Biochemist: The target is mouse stromal cell-derived factor 2: SNMAVVTCGSVVKLLNTRHNVRLHSHDVRYGSGSGQQSVTGVTSVDDSNSYWRIRGKTATVCERGTPIKCGQPIRLTHINTGRNLHSHHFTSPLSGNQEVSAFGEEGEGDYLDDWTVLCNGPYWVRDGEVRFKHSSTDVLLSVTGEQYGRPISGQKEVHGMAQPSQNNYWKAMEGIFMKPSELLRAEVHHAEL

The starting minibinder is: MREELRRLLPEFSDDREDREIAVEVVMEIVGRMQPGVDPDDLVPDAQILQRALREARRRRAAR

The two are predicted to dock like this:
């Protein structure tokens, strides 16, 4: 099959298409709000801290190679730190929107790590625009242009917002994708035809 | 994976030495990002190949 679906186990960068930044994290904590690991948007195409593993929702195992359905909840685990994309009702440092952070240890956190993939069609496809809705609080992963000063100057705030807009579209890019399993290739191929 | 990369990389570069270094760079990236996974189960996308070619050129320039 030559299907371009995004699957469980794939490692990707996530590009915010309006602001041309990639979802980034590193072991630097917010000084306010939750105090958890910061999540930002960066412009560098070669940034090693922009890789995220796609996994099933909390307390489930999504078999590697399983295509991700539109509407499916997932976790996004930061490769270099093992913490999961996360949100709670804390105020973000710059915009005052809902804080987005990275939480947990070695890929394990809690149910606030679940994000519902919103897209058109049956499956999330490579280069397709998607939104990520925080499953527990319904905010959409967004960038609105606020930038941090030193020492992380040029990085943009990533936060949650309730309203859909051009600020909350993302694409999977620069990925090392897990091939769809043989049992699922025919189903996915048929759905596209 | 290495044979598949050698088949694909000519679409992105005409320089044989760059392509051979890029194969090894992709294998390094894959090993770091997908540890313990059989490379034949994986598909690096075009941007990973282009990143590997940029790194190959960087390594050659540093020699």
């Amino acid at each position: 099959s030559n299907m371009a679906v995004v699957t469980c186990g794939s490692v990707v960068k996530l590009l915010n298409t309006r602001h041309n930044v990639r979802l980034h994290s590193h072991d630097v904590r917010y000084g306010s709000g939750s105090g958890q690991q910061s999540v930002t948007g960066v412009t560098s195409v070669d940034d090693s801290n922009s890789y995220w593993r796609i996994r099933g929702k909390t307390a489930t195992v999504c078999e590697r190679g399983t295509p991700i359905k539109c509407g499916q909840p997932i976790r996004l685990t930061h490769i270099n730190t093992g913490r999961n994309l996360h949100s709670h009702h804390f105020t973000s440092p710059l915009s005052g929107n809902q804080e987005v952070s990275a939480f947990g240890e070695e890929g394990e956190g809690d149910y606030l790590d679940d994000w519902t993939v919103l897209c058109n069609g049956p499956y999330w496809v490579r280069d397709g625009e998607v939104r990520f809705k925080h499953s527990s609080t319904d905010v959409l992963l967004s960038v609105t242009g606020e930038q941090y000063g030193r020492p992380i100057s040029g990085q943009k705030e990533v936060h949650g917002m309730a309203q859909p807009s051009q600020n909350n579209y993302w694409k999977a890019m620069e990925g090392i994708f897990m091939k769809p399993s043989e049992l699922l290739r025919a189903e996915v191929h048929h759905a596209e035809l | 994976m290495r044979e598949e990369l050698r088949r694909l990389l000519p679409e992105f570069s005409d320089d044989r030495e760059d392509r051979e270094i890029a194969v090894e760079v992709v294998m390094e990236i894959v090993g770091r990002m997908q540890p313990g996974v059989d490379p034949d189960d994986l598909v690096p996308d075009a941007q990973i190949l282009q990143r590997a070619l940029r790194e190959a050129r960087r390594r050659r320039a540093a020699r």

All structures and effects on binding here are computed predictions, not measurements.

The first variant is R32N, in the binder's second helix, where the arginine has no steady target contact. What happens?

Structural biologist: It probably underperforms in silico, so the start remains the working design. The asparagine makes no steady contact either. Elsewhere, a salt bridge to target D46 disappears and one to E174 forms, but the contacts offer no clear explanation.

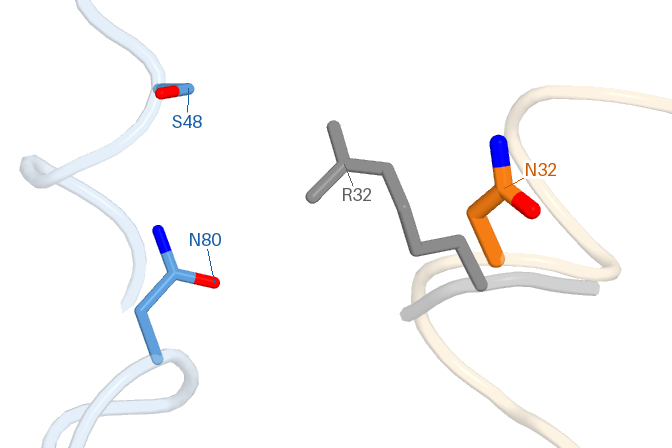
R32N near target S48 and N80, with the old side chain gray, the new one orange and target residues blue. These views use one predicted model apiece and draw its polar contacts as dashes; only those that persist from model to model count as bonds in the text.

Biochemist: What about Q47E+I48V in the third helix? Q47 hydrogen-bonds to the backbone of target E174, and I48 rests against target Y51, E174 and I176.

Structural biologist: Predicted affinity is lower, and neither is kept. E47 retains the hydrogen bond but brings negative charge near target E174, while V48 no longer reaches target Y51. Either could contribute.

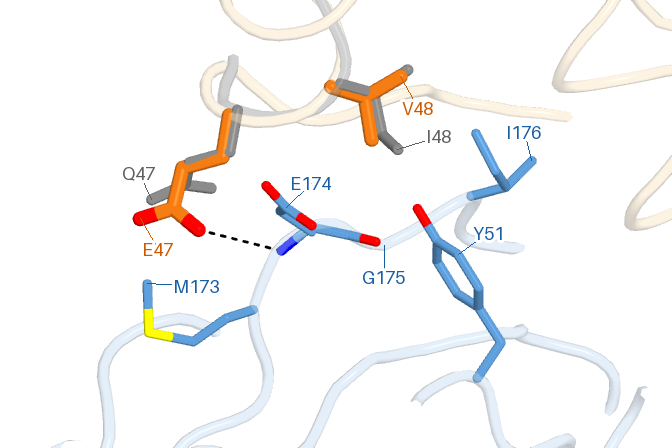
Q47E+I48V beside target Y51, E174 and I176.

Biochemist: And Q47M alone, replacing that glutamine bonded to target E174?

Structural biologist: Predicted affinity is about the same, so Q47 stays. Methionine lies against target E174 without the hydrogen bond, suggesting that bond matters little.

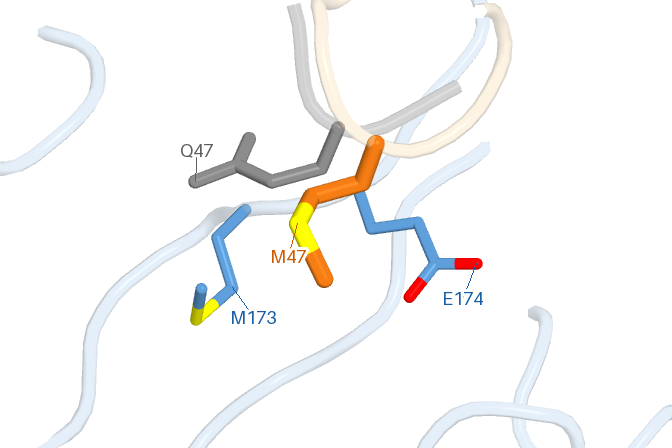
Q47M beside target M173 and E174.

Biochemist: Binder loop residue Q34 touches target V11 and I176, and hydrogen-bonds to R53 and the G9 and I176 backbones. What does Q34M do?

Structural biologist: Predicted binding is essentially unchanged, and Q34 stays. Methionine gives up the hydrogen bonds but still touches target V11 and I176, so nonpolar contact may compensate.

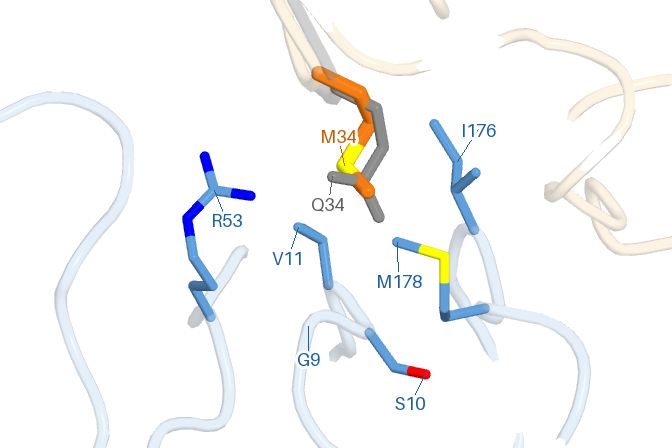
Q34M among target G9, V11, R53 and I176.

Biochemist: How about M33I+Q34F+V37Y+D45H? Besides Q34's contacts, M33 touches target V11, Y51 and I176, V37 touches target M178, and D45 hydrogen-bonds to the target's E174 and G175 backbone.

Structural biologist: It underperforms in silico and is dropped. The binder cannot be placed reliably, so there are no contacts to interpret, and no single replacement can be blamed.

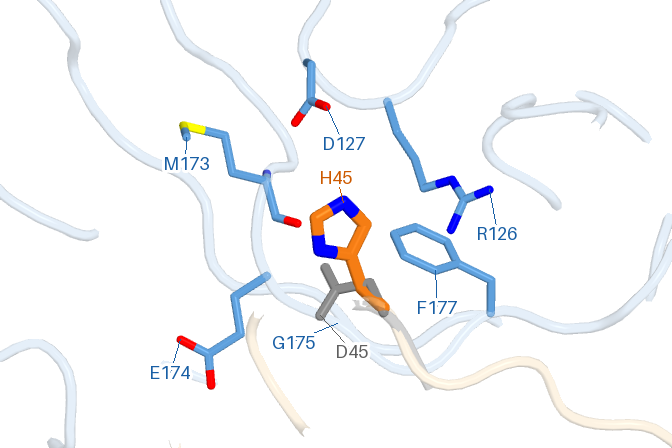
D45H with target E174, G175 and F177.

Biochemist: What if I48T puts a small polar side chain where isoleucine meets target Y51, E174 and I176?

Structural biologist: That is predicted to boost binding, and it becomes the working design. Threonine keeps contact with target I176 and hydrogen-bonds to the G175 backbone. Having both a methyl and a hydroxyl may suit this partly polar spot, though the bond itself need not be the cause.

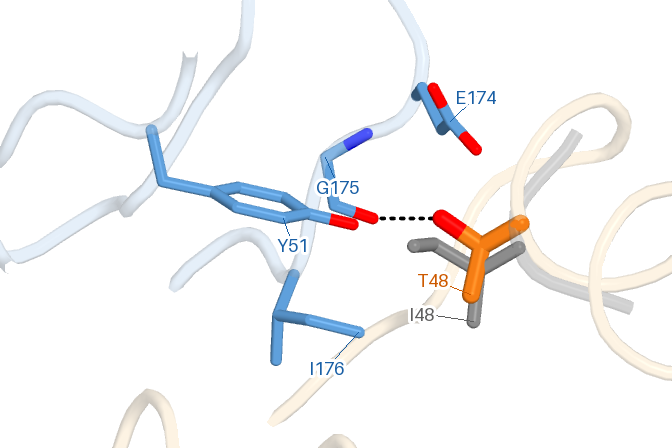
I48T beside target Y51, G175 and I176.

Biochemist: Now consider V37Q+L42V+Q47R+T48N. V37 touches target M178, L42 in the binder's strand covers target I176 and M178, Q47 meets target M173 and E174, and T48 bonds to target G175.

Structural biologist: Predicted affinity is far lower, so none is kept. R47 forms a salt bridge with target E174 but approaches the positive R22, N48 bonds to target Y51 and G175, and Q37 touches target R64 and M178. V42 only grazes the target. Lost hydrophobic packing and charge repulsion are plausible causes, but cannot be separated.

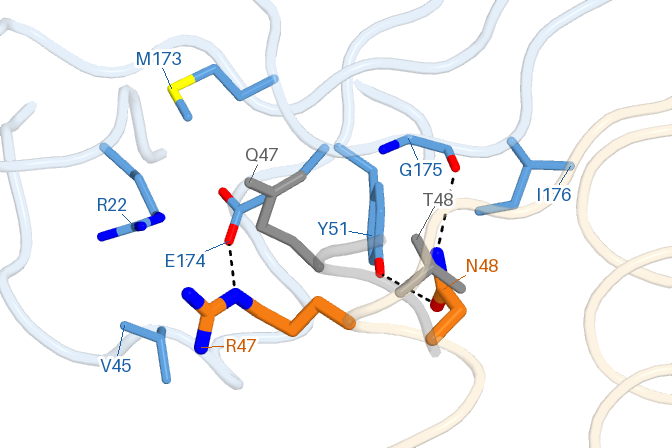
Q47R+T48N among target R22, Y51, E174 and G175.

Biochemist: Binder loop residue D41 makes a backbone-to-backbone hydrogen bond with target K179. How does D41R fare?

Structural biologist: It performs about equally in silico, and D41 stays. Arginine keeps that bond and adds contact with target M178, while binder T48 loses its bond to target G175. A backbone interaction probably explains the tolerance for reversed charge.

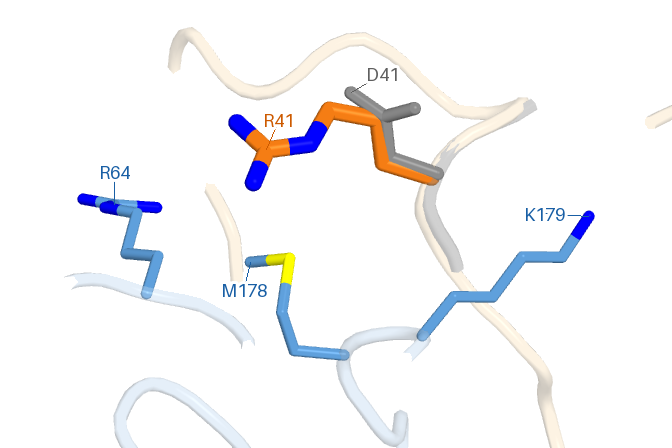
D41R near target R64, M178 and K179.

Biochemist: What about Q34F+D45S? Both are loop residues with hydrogen bonds, Q34 to target G9, R53 and I176, and D45 to target E174 and G175.

Structural biologist: Predicted affinity is far higher, making this the working design. F34 lies against target V11, I176 and M178, S45 keeps the bonds to target G175, and binder R58 gains a salt bridge with target D46. The ring plausibly covers the hydrophobic patch better, while serine removes negative charge beside target E174. Their separate shares are unknown.

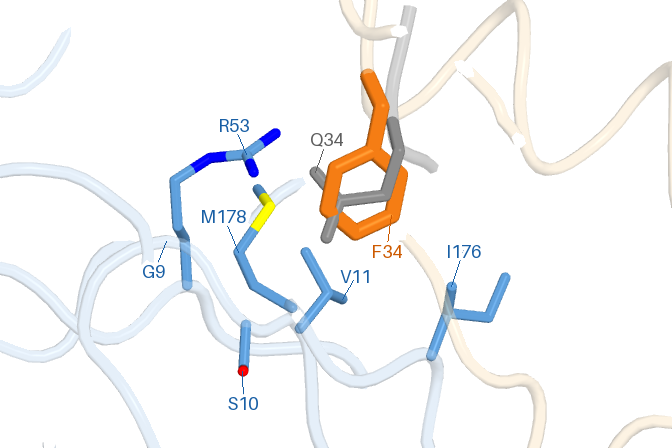
Q34F among target V11, I176 and M178.

Biochemist: And T48V+R51A? T48 bonds to target G175 and touches I176, while binder R51 leans on and hydrogen-bonds to target Y51.

Structural biologist: Predicted binding holds level, and the pair is not adopted. V48 contacts target E174, G175 and I176, while A51 hardly reaches the target. Valine's packing may offset the lost hydrogen bonds.

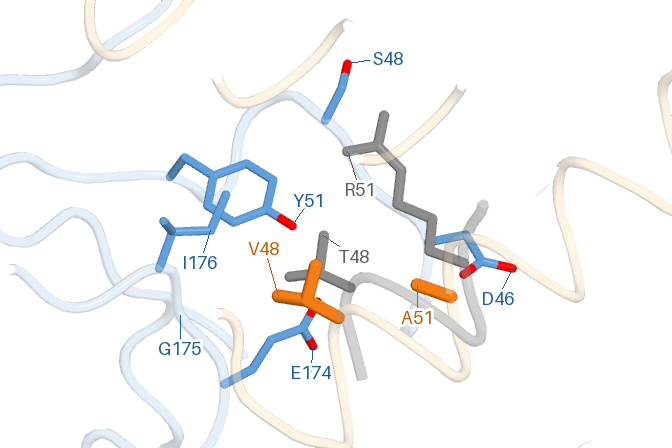
T48V+R51A near target D46, Y51, G175 and I176.

Biochemist: Suppose it is R32Y+T48V, changing the same threonine along with the arginine that lacks a steady partner?

Structural biologist: Predicted affinity is again similar, so the working design stands. Y32 touches target I79 and hydrogen-bonds to N80, and V48 meets target G175 and I176. Binder I29, V30 and V37 lose hydrophobic contacts, which may cancel any gain.

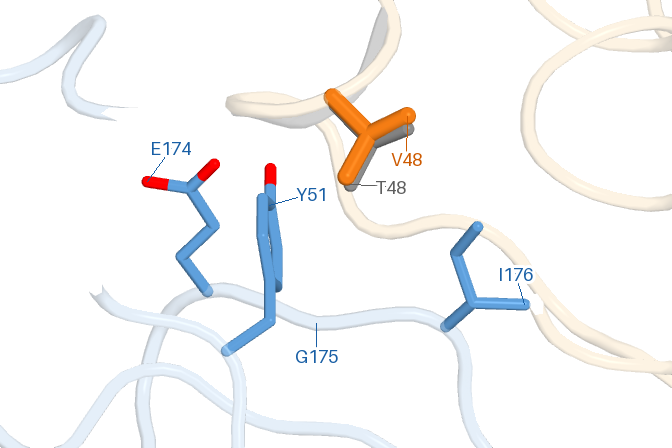
T48V beside target G175 and I176.

Biochemist: What of V30I+R32Y+T48V+R51S? V30, in the second helix, touches target I176, R32 has no steady partner, and T48 and R51 bond to target G175 and Y51, respectively.

Structural biologist: It slightly outperforms the working design in silico and takes its place. I30 and V48 both touch target I176, Y32 reaches target I79 and N80, and S51 hydrogen-bonds to target D46. Since R32Y+T48V was neutral, the small gain may involve V30I, R51S or the whole combination.

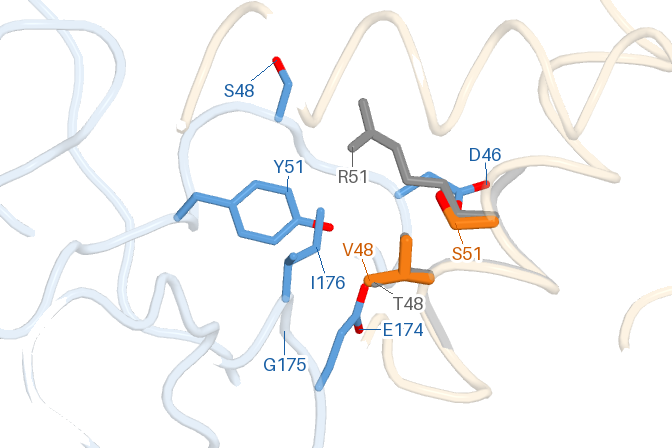
T48V+R51S near target D46, Y51 and I176.

Biochemist: Binder I30 now sits against target I176. What does I30Y do?

Structural biologist: It is predicted to diminish binding, so I30 stays. Tyrosine still touches target I176, and the contacts show no obvious defect. Perhaps this spot accommodates valine or isoleucine more easily than a bulky ring.

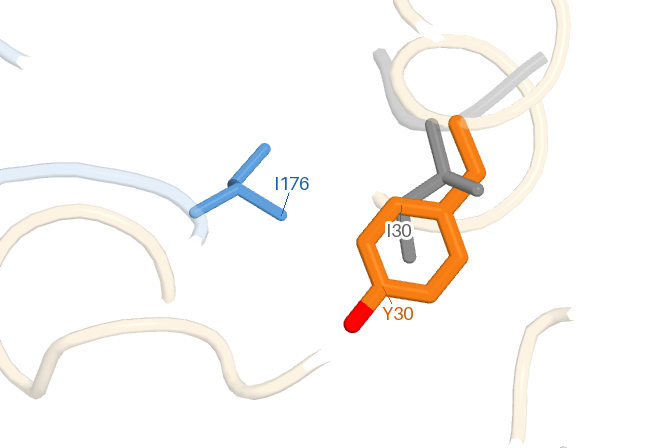
I30Y beside target I176.

Biochemist: How about M33E+D40G? M33 touches target V11 and Y51, with a backbone hydrogen bond to R53, and loop residue D40 bonds through its backbone to target K179.

Structural biologist: Predicted affinity is far lower, and both are dropped. The backbone bonds survive and E33 gains a salt bridge with target R53, but methionine's packing is gone, and binder Y32 loses target I79 and N80. Putting charge on a hydrophobic surface is a likely cost, though glycine may also loosen the loop.

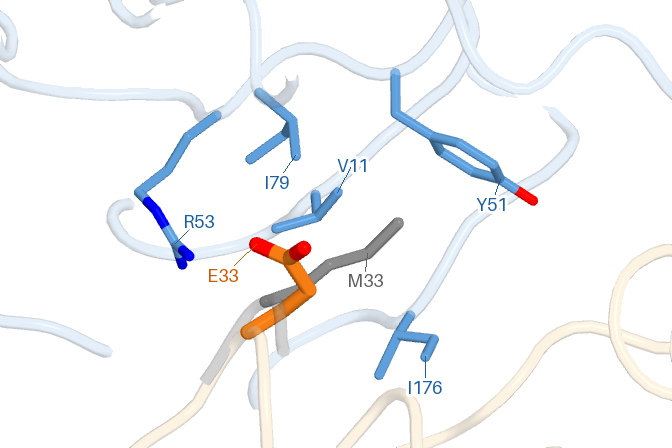
M33E among target V11, Y51 and R53.

Biochemist: In the binder's strand, V43 pairs with the backbone of target F177 and touches K179. What happens with V43R?

Structural biologist: Predicted binding barely moves, and V43 stays. Arginine preserves the pairing and touches target M3 and K179, despite the lysine's like charge. The backbone seems to matter more than the side chain here.

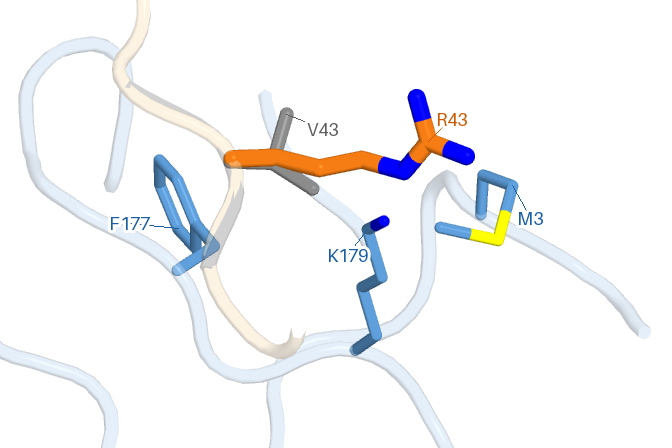
V43R beside target M3, F177 and K179.

Biochemist: And R6I+S13A+Y32R+F34M? R6 in the first helix and S13 in a loop have no steady target contacts. Y32 meets target I79 and N80, and F34 covers target V11, I176 and M178.

Structural biologist: This variant underperforms in silico and is set aside. I6 and A13 remain unengaged. R32 bonds to target N80 without touching I79, and M34 keeps target V11 and I176 but misses M178. Reduced aromatic packing may be responsible, though no replacement is isolated.

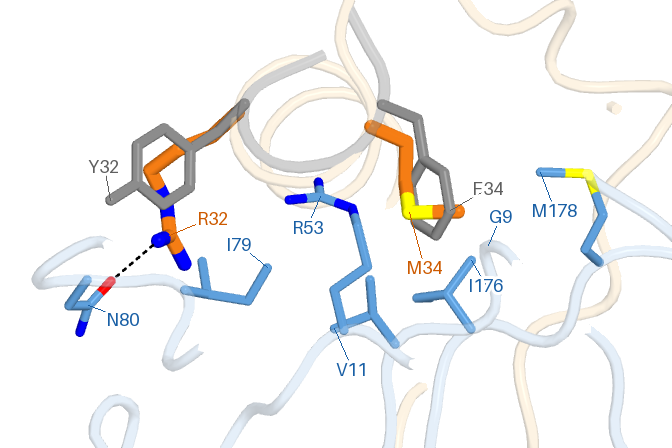
Y32R+F34M among target V11, I79, N80, I176 and M178.

Biochemist: What about F34E+D41Q+S45Y+V48K? F34 and V48 both touch target I176, while D41 and S45 bond to the target's backbone at K179 and G175.

Structural biologist: It is predicted to diminish binding greatly, and is not kept. No reliable bound arrangement emerges. Charges at two hydrophobic contact positions could be disruptive, but there are no contacts to confirm that.

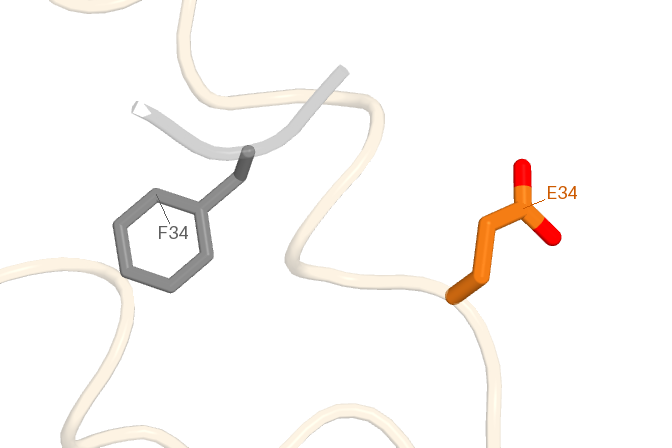
F34E with the old binder laid onto the new pose, and no target residue close enough to draw.

Biochemist: And Q47E+V48I, where Q47 touches target E174 and V48 touches target G175 and I176?

Structural biologist: Predicted affinity is about the same, leaving the working design unchanged. E47 still meets target E174, and I48 adds contact with target Y51 and E174. Extra packing might offset an unfavorable charge, or both effects may be small.

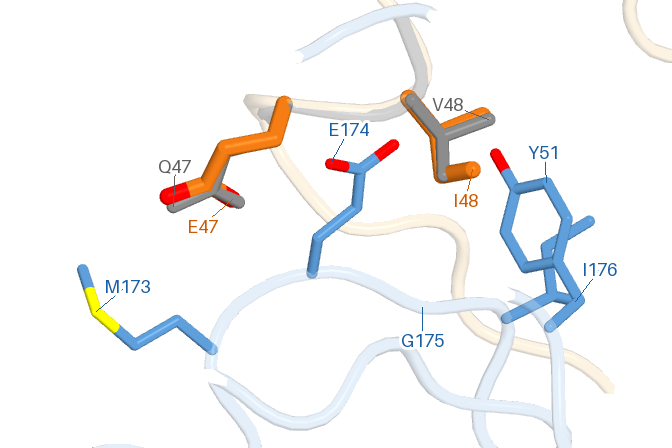
Q47E+V48I beside target Y51, E174, G175 and I176.

Biochemist: Which design is best overall?

Structural biologist: The one carrying V30I+R32Y+Q34F+D45S+I48V+R51S relative to the start. Its predicted affinity is far higher, and its interface is modelled with confidence: MREELRRLLPEFSDDREDREIAVEVVMEIIGYMFPGVDPDDLVPSAQVLQSALREARRRRAAR

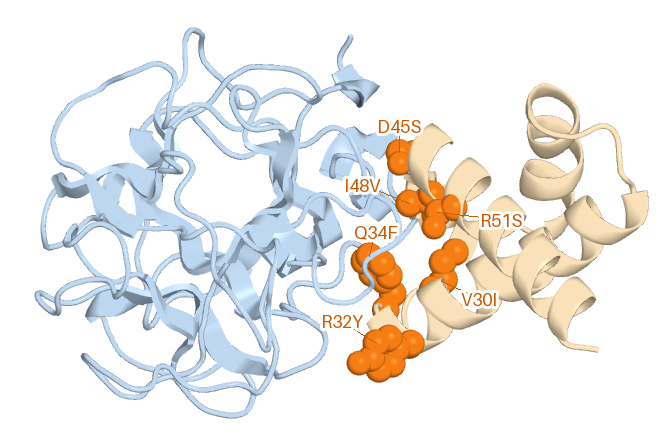
The final complex, with the target pale blue, the binder pale orange and side chains that differ from the start as orange spheres.

Biochemist: So what does this target want from a binder?

Structural biologist: The predictions favor hydrophobic coverage of target V11, Y51, I176 and M178. The binder supplies this with phenylalanine at 34, methionine at 33, leucine at 42 and compact branched side chains at 30 and 37. Position 48 suits threonine or, in the later variants, valine or isoleucine. The largest predicted gain pairs F34 with a small, neutral serine at 45.

They also favor backbone hydrogen bonds from binder positions 41, 43 and 45 to target K179, F177 and G175. Side chains at binder 41, 43 and 47 tolerate some change. Around the edge, binder Y32 meets target I79 and N80, and binder S51, R54 and R58 engage target D46, though none has a demonstrated benefit alone.

The predictions argue against tyrosine at binder position 30. Less directly, because the evidence comes from combined replacements, they discourage charge at 33, 34 or 48 and a shorter side chain at 42. A new salt bridge appears to be a poor trade for the central hydrophobic packing.